Biochemist: The target is a ThiS family protein from Actinomycetes: MTQVRYFAAAAEAAGRHGESLAAATVGELRELMVARHGETLERVLSRCSLLVDGVASPDDVFLDDDTVVDVLPPFAGG

The starting antibody Fv, numbered sequentially along each chain, is: VH: QVQLVESGGGLIQPGGSLRLSCAVSGFTFSEASMTWVRQAPGKGLEWVSVILKQGVIRYADSVVGRFTISRDNSKNTLYLQMNSLRAEDTAVYYCASKTPRDSYGFSLDYWGQGTLVTVSS VL: DIQMTQSPSTLSASVGDRVTITCRASQSIDDYLAWYQQKPGKAPKLLIYDTDKLQSGVPSRFSGSGSGTEFTLTISSLQPDDFATYYCQQLDGDFPLTFGQGTKVDIK

Structural biologist: All structures and binding effects here are computed, not measured.

Biochemist: What does VL p.Tyr32Phe + VL p.Asp94Tyr do?

Structural biologist: VL Tyr32 hydrogen-bonds to target His37; VL Asp94 grazes target Ala22 and Leu32. The candidate is a predicted loss, so the starting design stays. No reliable pose emerges to explain why.

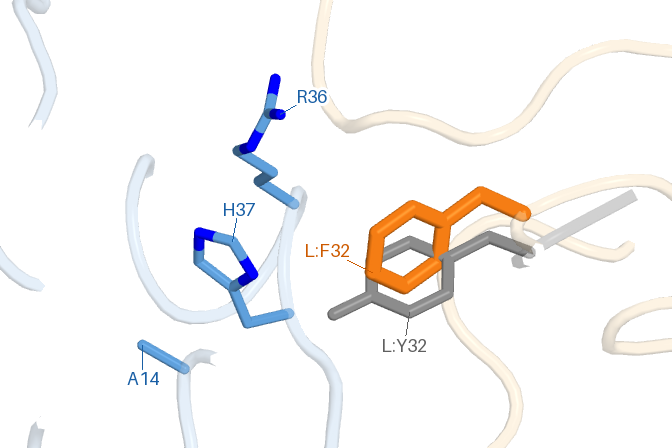
VL p.Tyr32Phe overlaid on the earlier pose, old side chain gray, new orange, and target Ala14, Arg36 and His37 blue. The close-ups each come from a single predicted structure, whose polar contacts are dashed; the description keeps to bonds found in a majority of the models.

Biochemist: And VH p.Arg101Gly + VH p.Tyr104Gln + VL p.Asp94Tyr?

Structural biologist: All three original residues only skim the target. Computed binding goes up, making this the current lead. VH Gln104 hydrogen-bonds to target Gly38 and Thr40, while VL Tyr94 rests against target Met1 and Leu21. Either firmer contact may help.

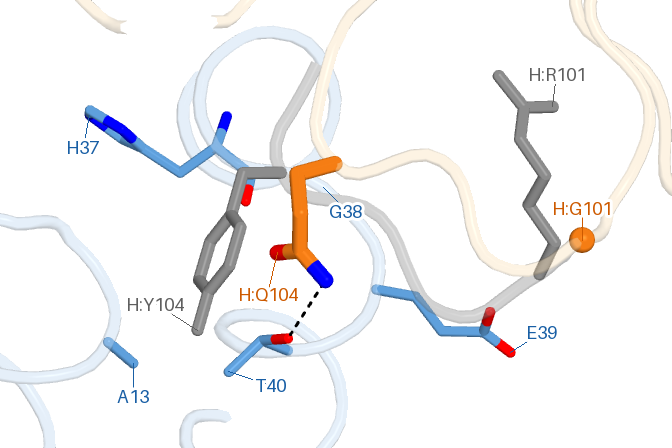
VH p.Tyr104Gln + VH p.Arg101Gly with target Gly38, Glu39 and Thr40.

Biochemist: What about VH p.Leu52Val + VH p.Gly101Tyr + VL p.Phe95Pro?

Structural biologist: VH Leu52 lies against target Glu31 and Ala35; the others make little contact. The modelled interaction gets much weaker. Without a dependable pose, the cause stays open.

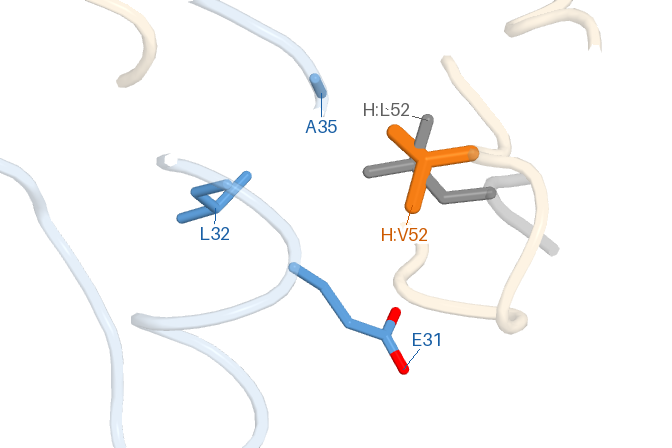
VH p.Leu52Val with target Glu31, Leu32 and Ala35.

Biochemist: And VH p.Glu31Lys + VL p.Pro96Val?

Structural biologist: Neither position steadily touches the target. A large predicted gain makes this the current lead. The new residues make no steady contact either, but VH Lys98 and Gln104 gain hydrogen bonds to the target backbone at Arg36 and Ala13, respectively, suggesting an indirect effect.

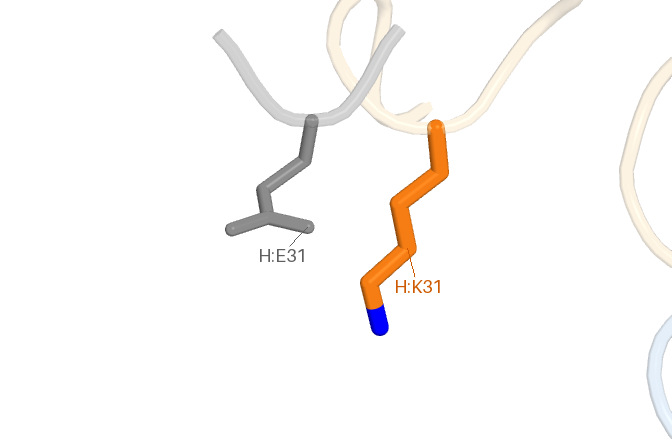
VH p.Glu31Lys, with no target residue close enough to draw.

Biochemist: How does VH p.Asp102Phe + VL p.Leu91Tyr + VL p.Gly93Arg fare?

Structural biologist: The old residues hydrogen-bond to target Thr40, Arg36 and Ala22, respectively. Computed binding goes down sharply. VL Tyr91 scarcely reaches target Arg36, and VH Lys98 loses its bonds to the target backbone, perhaps outweighing new packing by VH Phe102.

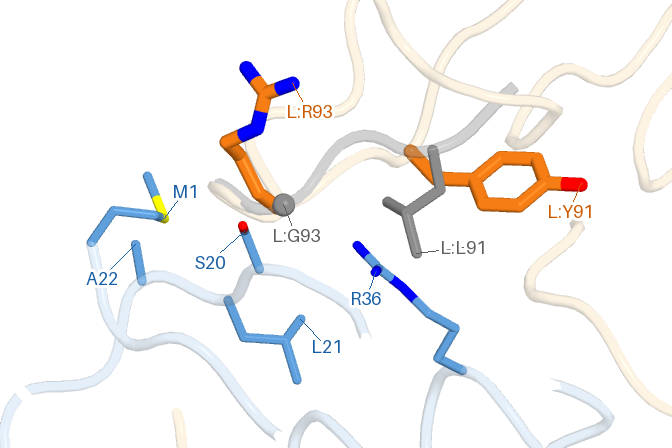
VL p.Gly93Arg + VL p.Leu91Tyr with target Met1, Ala22 and Arg36.

Biochemist: What of VH p.Gly55Ala + VH p.Gly101Thr + VL p.Phe95Ile?

Structural biologist: The glycine backbones bond to target Glu31 and Glu39, and VL Phe95 now nestles against target Leu21, Leu32, Ala35 and Arg36. These swaps are expected to reduce affinity greatly. VL Ile95 retains only target Leu32, and VH Thr101 disengages; both plausibly contribute.

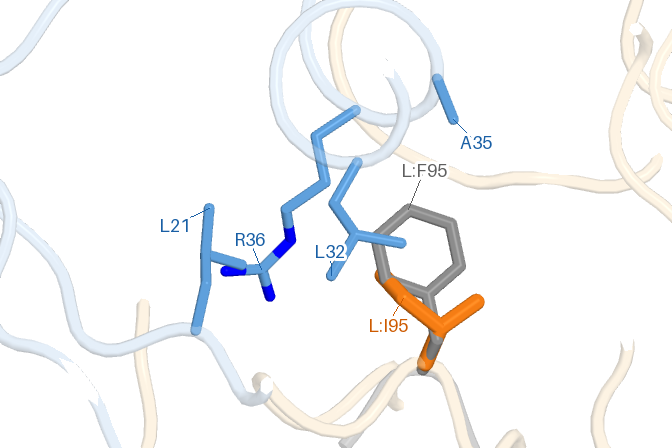
VL p.Phe95Ile with target Leu21, Leu32, Ala35 and Arg36.

Biochemist: And VL p.Asp30Tyr + VL p.Gly93Asn + VL p.Tyr94Asn?

Structural biologist: The VL Asp30 and Gly93 backbones bond to target Arg16 and Ala22, respectively; VL Tyr94 covers target Met1 and Ala22. The predicted loss is large. VL Asn93 adds contacts, but VL Tyr30 drops the hydrogen bond and VL Asn94 covers less, which may cost more.

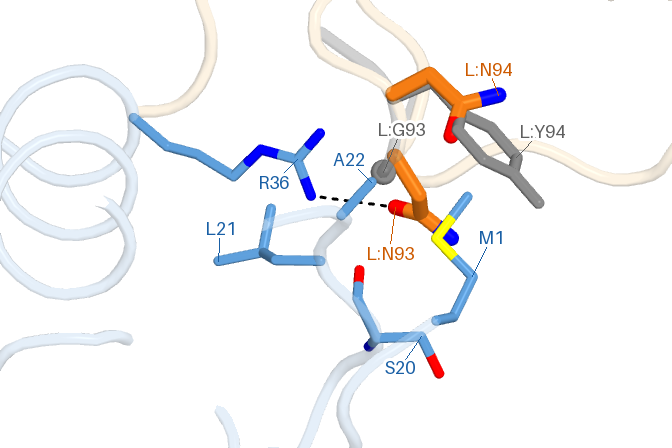
VL p.Gly93Asn + VL p.Tyr94Asn with target Met1, Ala22 and Arg36.

Biochemist: What happens with VH p.Gln54Asn + VH p.Asp102Asn + VH p.Phe106Gln + VL p.Gly93Asp?

Structural biologist: In order, these positions touch target Glu31, Thr40, Ala35 and Ala22. The modelled interaction gets far weaker, although VL Asp93 forms a salt bridge with target Arg36. VH Gln106 replaces nonpolar packing at target Ala35 with a hydrogen bond, possibly a poor trade.

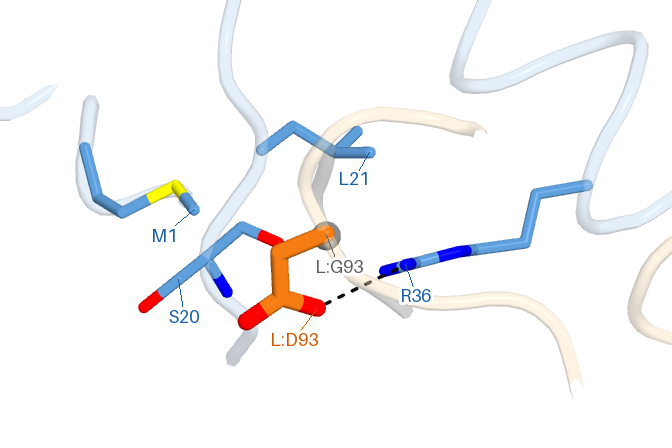
VL p.Gly93Asp with target Met1, Ser20 and Arg36.

Biochemist: And VH p.Gly101Ser + VL p.Gly93Lys?

Structural biologist: These glycines bond backbone to backbone with target Glu39 and Ala22. Computed binding falls steeply. Both bonds survive, but VH Lys98 and Gln104 lose bonds to target Arg36 and His37. Adding side chains may shift the loops.

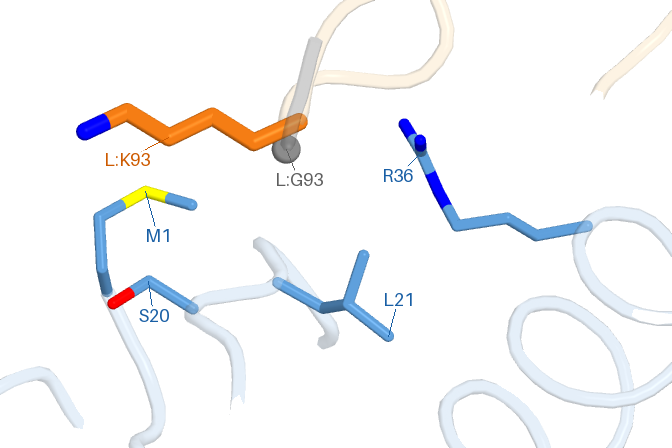
VL p.Gly93Lys with target Met1, Ser20 and Arg36.

Biochemist: How about VL p.Asp31Trp + VL p.Leu91Tyr + VL p.Tyr94Ile?

Structural biologist: VL Asp31 and Leu91 hold target Arg36, the former through a salt bridge; VL Tyr94 meets target Met1 and Ala22. This is a large predicted loss. VL Ile94 reaches target Leu21, Leu32 and Arg36, but the two new aromatics largely release that arginine, a likely penalty.

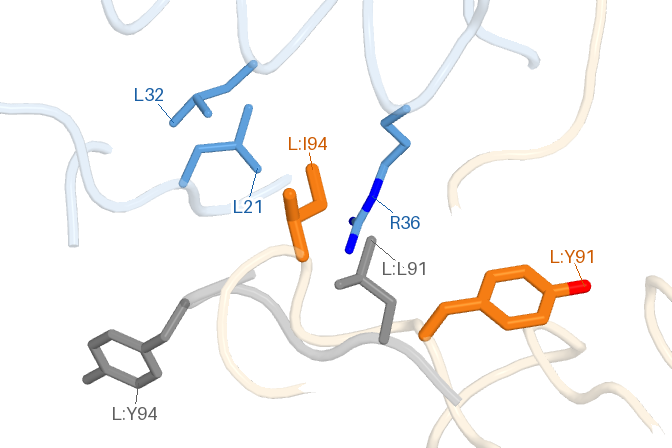
VL p.Tyr94Ile + VL p.Leu91Tyr, the old binder overlaid on the new pose, with target Leu21, Leu32 and Arg36.

Biochemist: And VH p.Leu52Ile + VH p.Gly55Leu + VH p.Gln104Tyr + VL p.Asp92Asn?

Structural biologist: VH Leu52 and Gly55 contact target Glu31, VH Gln104 bonds to target Ala13, Arg16 and His37, and VL Asp92 brushes target Arg36. Affinity is expected to drop substantially. VH Leu55 and Tyr104 exchange hydrogen bonds for packing, and VH Lys53 loses its salt bridge to target Glu42. Added bulk may displace these loops.

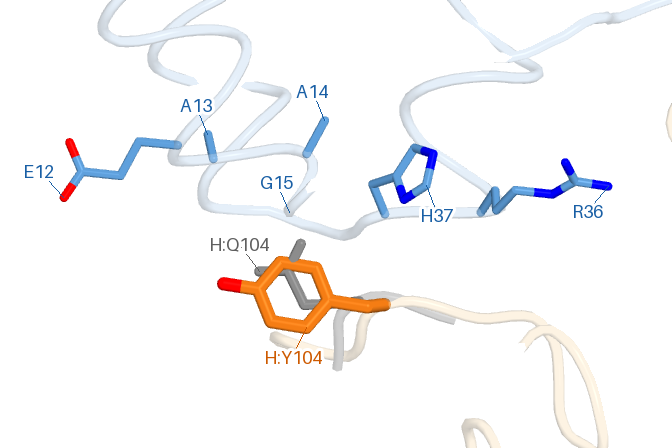
VH p.Gln104Tyr with target Ala13, Ala14, Gly15 and His37.

Biochemist: What does VL p.Asp92Tyr + VL p.Phe95Ile give?

Structural biologist: VL Asp92 grazes target Arg36, while VL Phe95 covers the patch around target Leu32. The modelled interaction weakens markedly. Both new residues lean on target Met1, and leaving that largely nonpolar patch probably hurts.

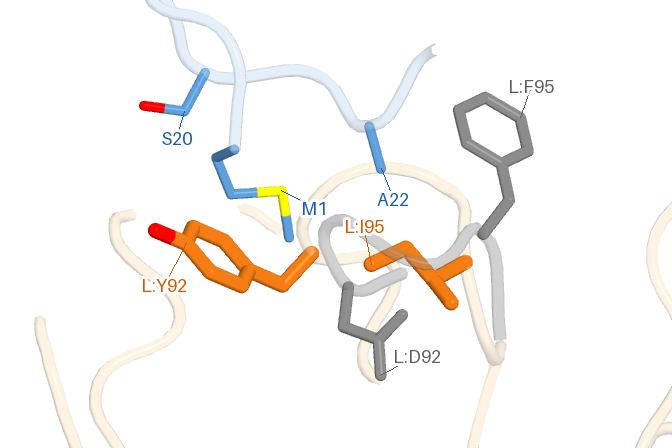
VL p.Phe95Ile + VL p.Asp92Tyr, the old binder overlaid on the new pose, with target Met1, Ser20 and Ala22.

Biochemist: And VH p.Leu52Asn + VH p.Ser103Asn + VL p.Leu91Ser?

Structural biologist: VH Leu52 sits against target Glu31, Leu32 and Ala35; VL Leu91 holds target Arg36, which VH Ser103 skims. Computed binding goes far down. No trustworthy pose results, so lost leucine packing is only a guess.

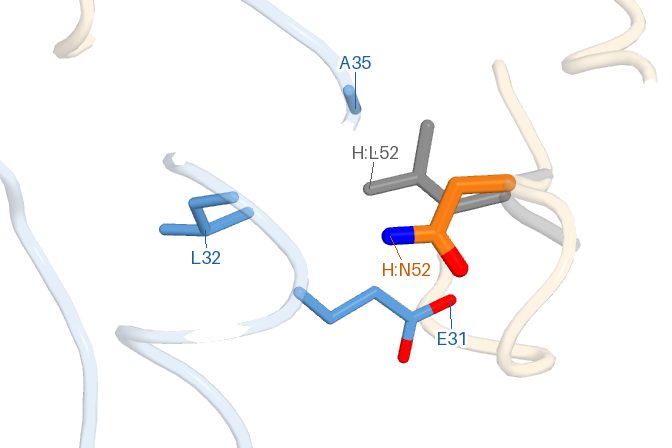
VH p.Leu52Asn overlaid on the earlier pose, with target Glu31, Leu32 and Ala35.

Biochemist: What about VL p.Leu91Ser + VL p.Gly93Ser?

Structural biologist: The old backbones bond to target Arg36 and Ala22. The candidate brings a heavy predicted loss. Its pose is uncertain, though serine may be too small to replace leucine.

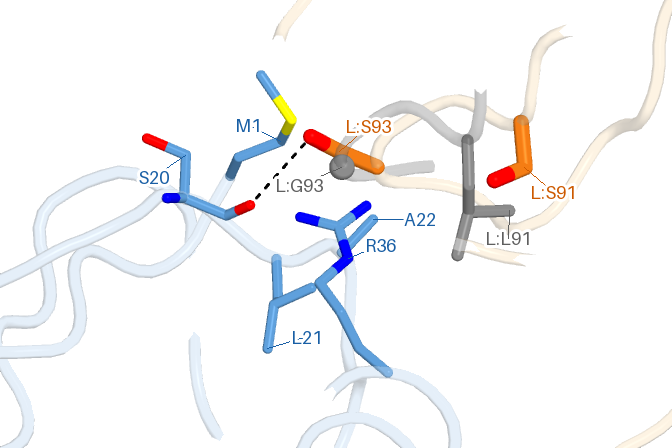
VL p.Gly93Ser + VL p.Leu91Ser with target Ala22 and Arg36.

Biochemist: And VH p.Lys53Arg + VH p.Pro100Ser + VH p.Gln104His + VL p.Ile29Phe?

Structural biologist: VH Lys53 pairs with target Glu42, VH Pro100 touches target Glu39, and VH Gln104 bonds to target Ala13, Arg16 and His37. VL Ile29 has no stable contact. The swaps are expected to enhance affinity and are kept. VH Arg53 preserves the salt bridge, while VH Ser100 lets go. VH His104 packs against target Ala14 and hydrogen-bonds to target Ala14, Arg36 and His37. Its polar ring may suit this site, but no swap is isolated.

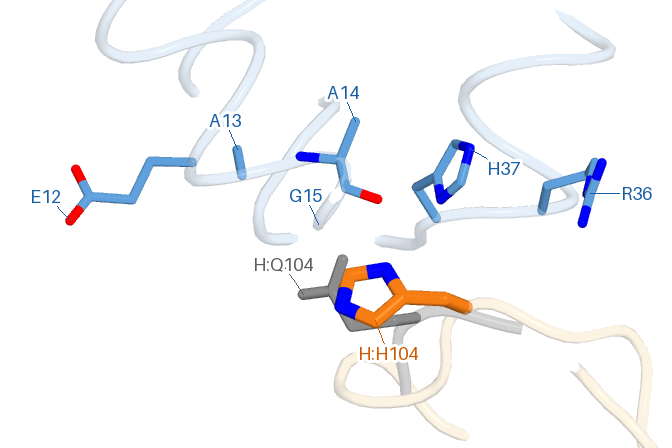
VH p.Gln104His with target Ala14, Arg36 and His37.

Biochemist: Which design comes out best?

Structural biologist: This last candidate, a large predicted gain over the start: VH: QVQLVESGGGLIQPGGSLRLSCAVSGFTFSKASMTWVRQAPGKGLEWVSVILRQGVIRYADSVVGRFTISRDNSKNTLYLQMNSLRAEDTAVYYCASKTSGDSHGFSLDYWGQGTLVTVSS VL: DIQMTQSPSTLSASVGDRVTITCRASQSFDDYLAWYQQKPGKAPKLLIYDTDKLQSGVPSRFSGSGSGTEFTLTISSLQPDDFATYYCQQLDGYFVLTFGQGTKVDIK

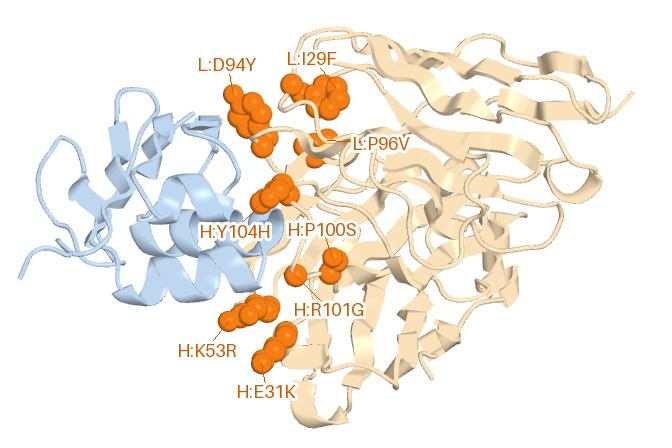
The final complex, target pale blue and binder pale orange, with side chains changed from the start as orange spheres.

Biochemist: What does this target want from a binder?

Structural biologist: The predictions favor complementary charges: VH Arg53 and Arg58 facing target Glu42 and Glu28, and VL Asp30 facing target Arg36. They favor nonpolar VH Leu52, VH Phe106 and VL Phe95 around the target helix at Ala35, VL Leu91 against target Arg36, and aromatic VL Tyr94 over target Met1. VH Lys98 and His104 supply hydrogen bonds, as do the backbones of VH Gly55 and VL Gly93.

They disfavor replacing VH Leu52, VL Leu91 or VL Phe95, or adding side chains at VH Gly55, VH Gly101 or VL Gly93, though each warning rests on combined swaps.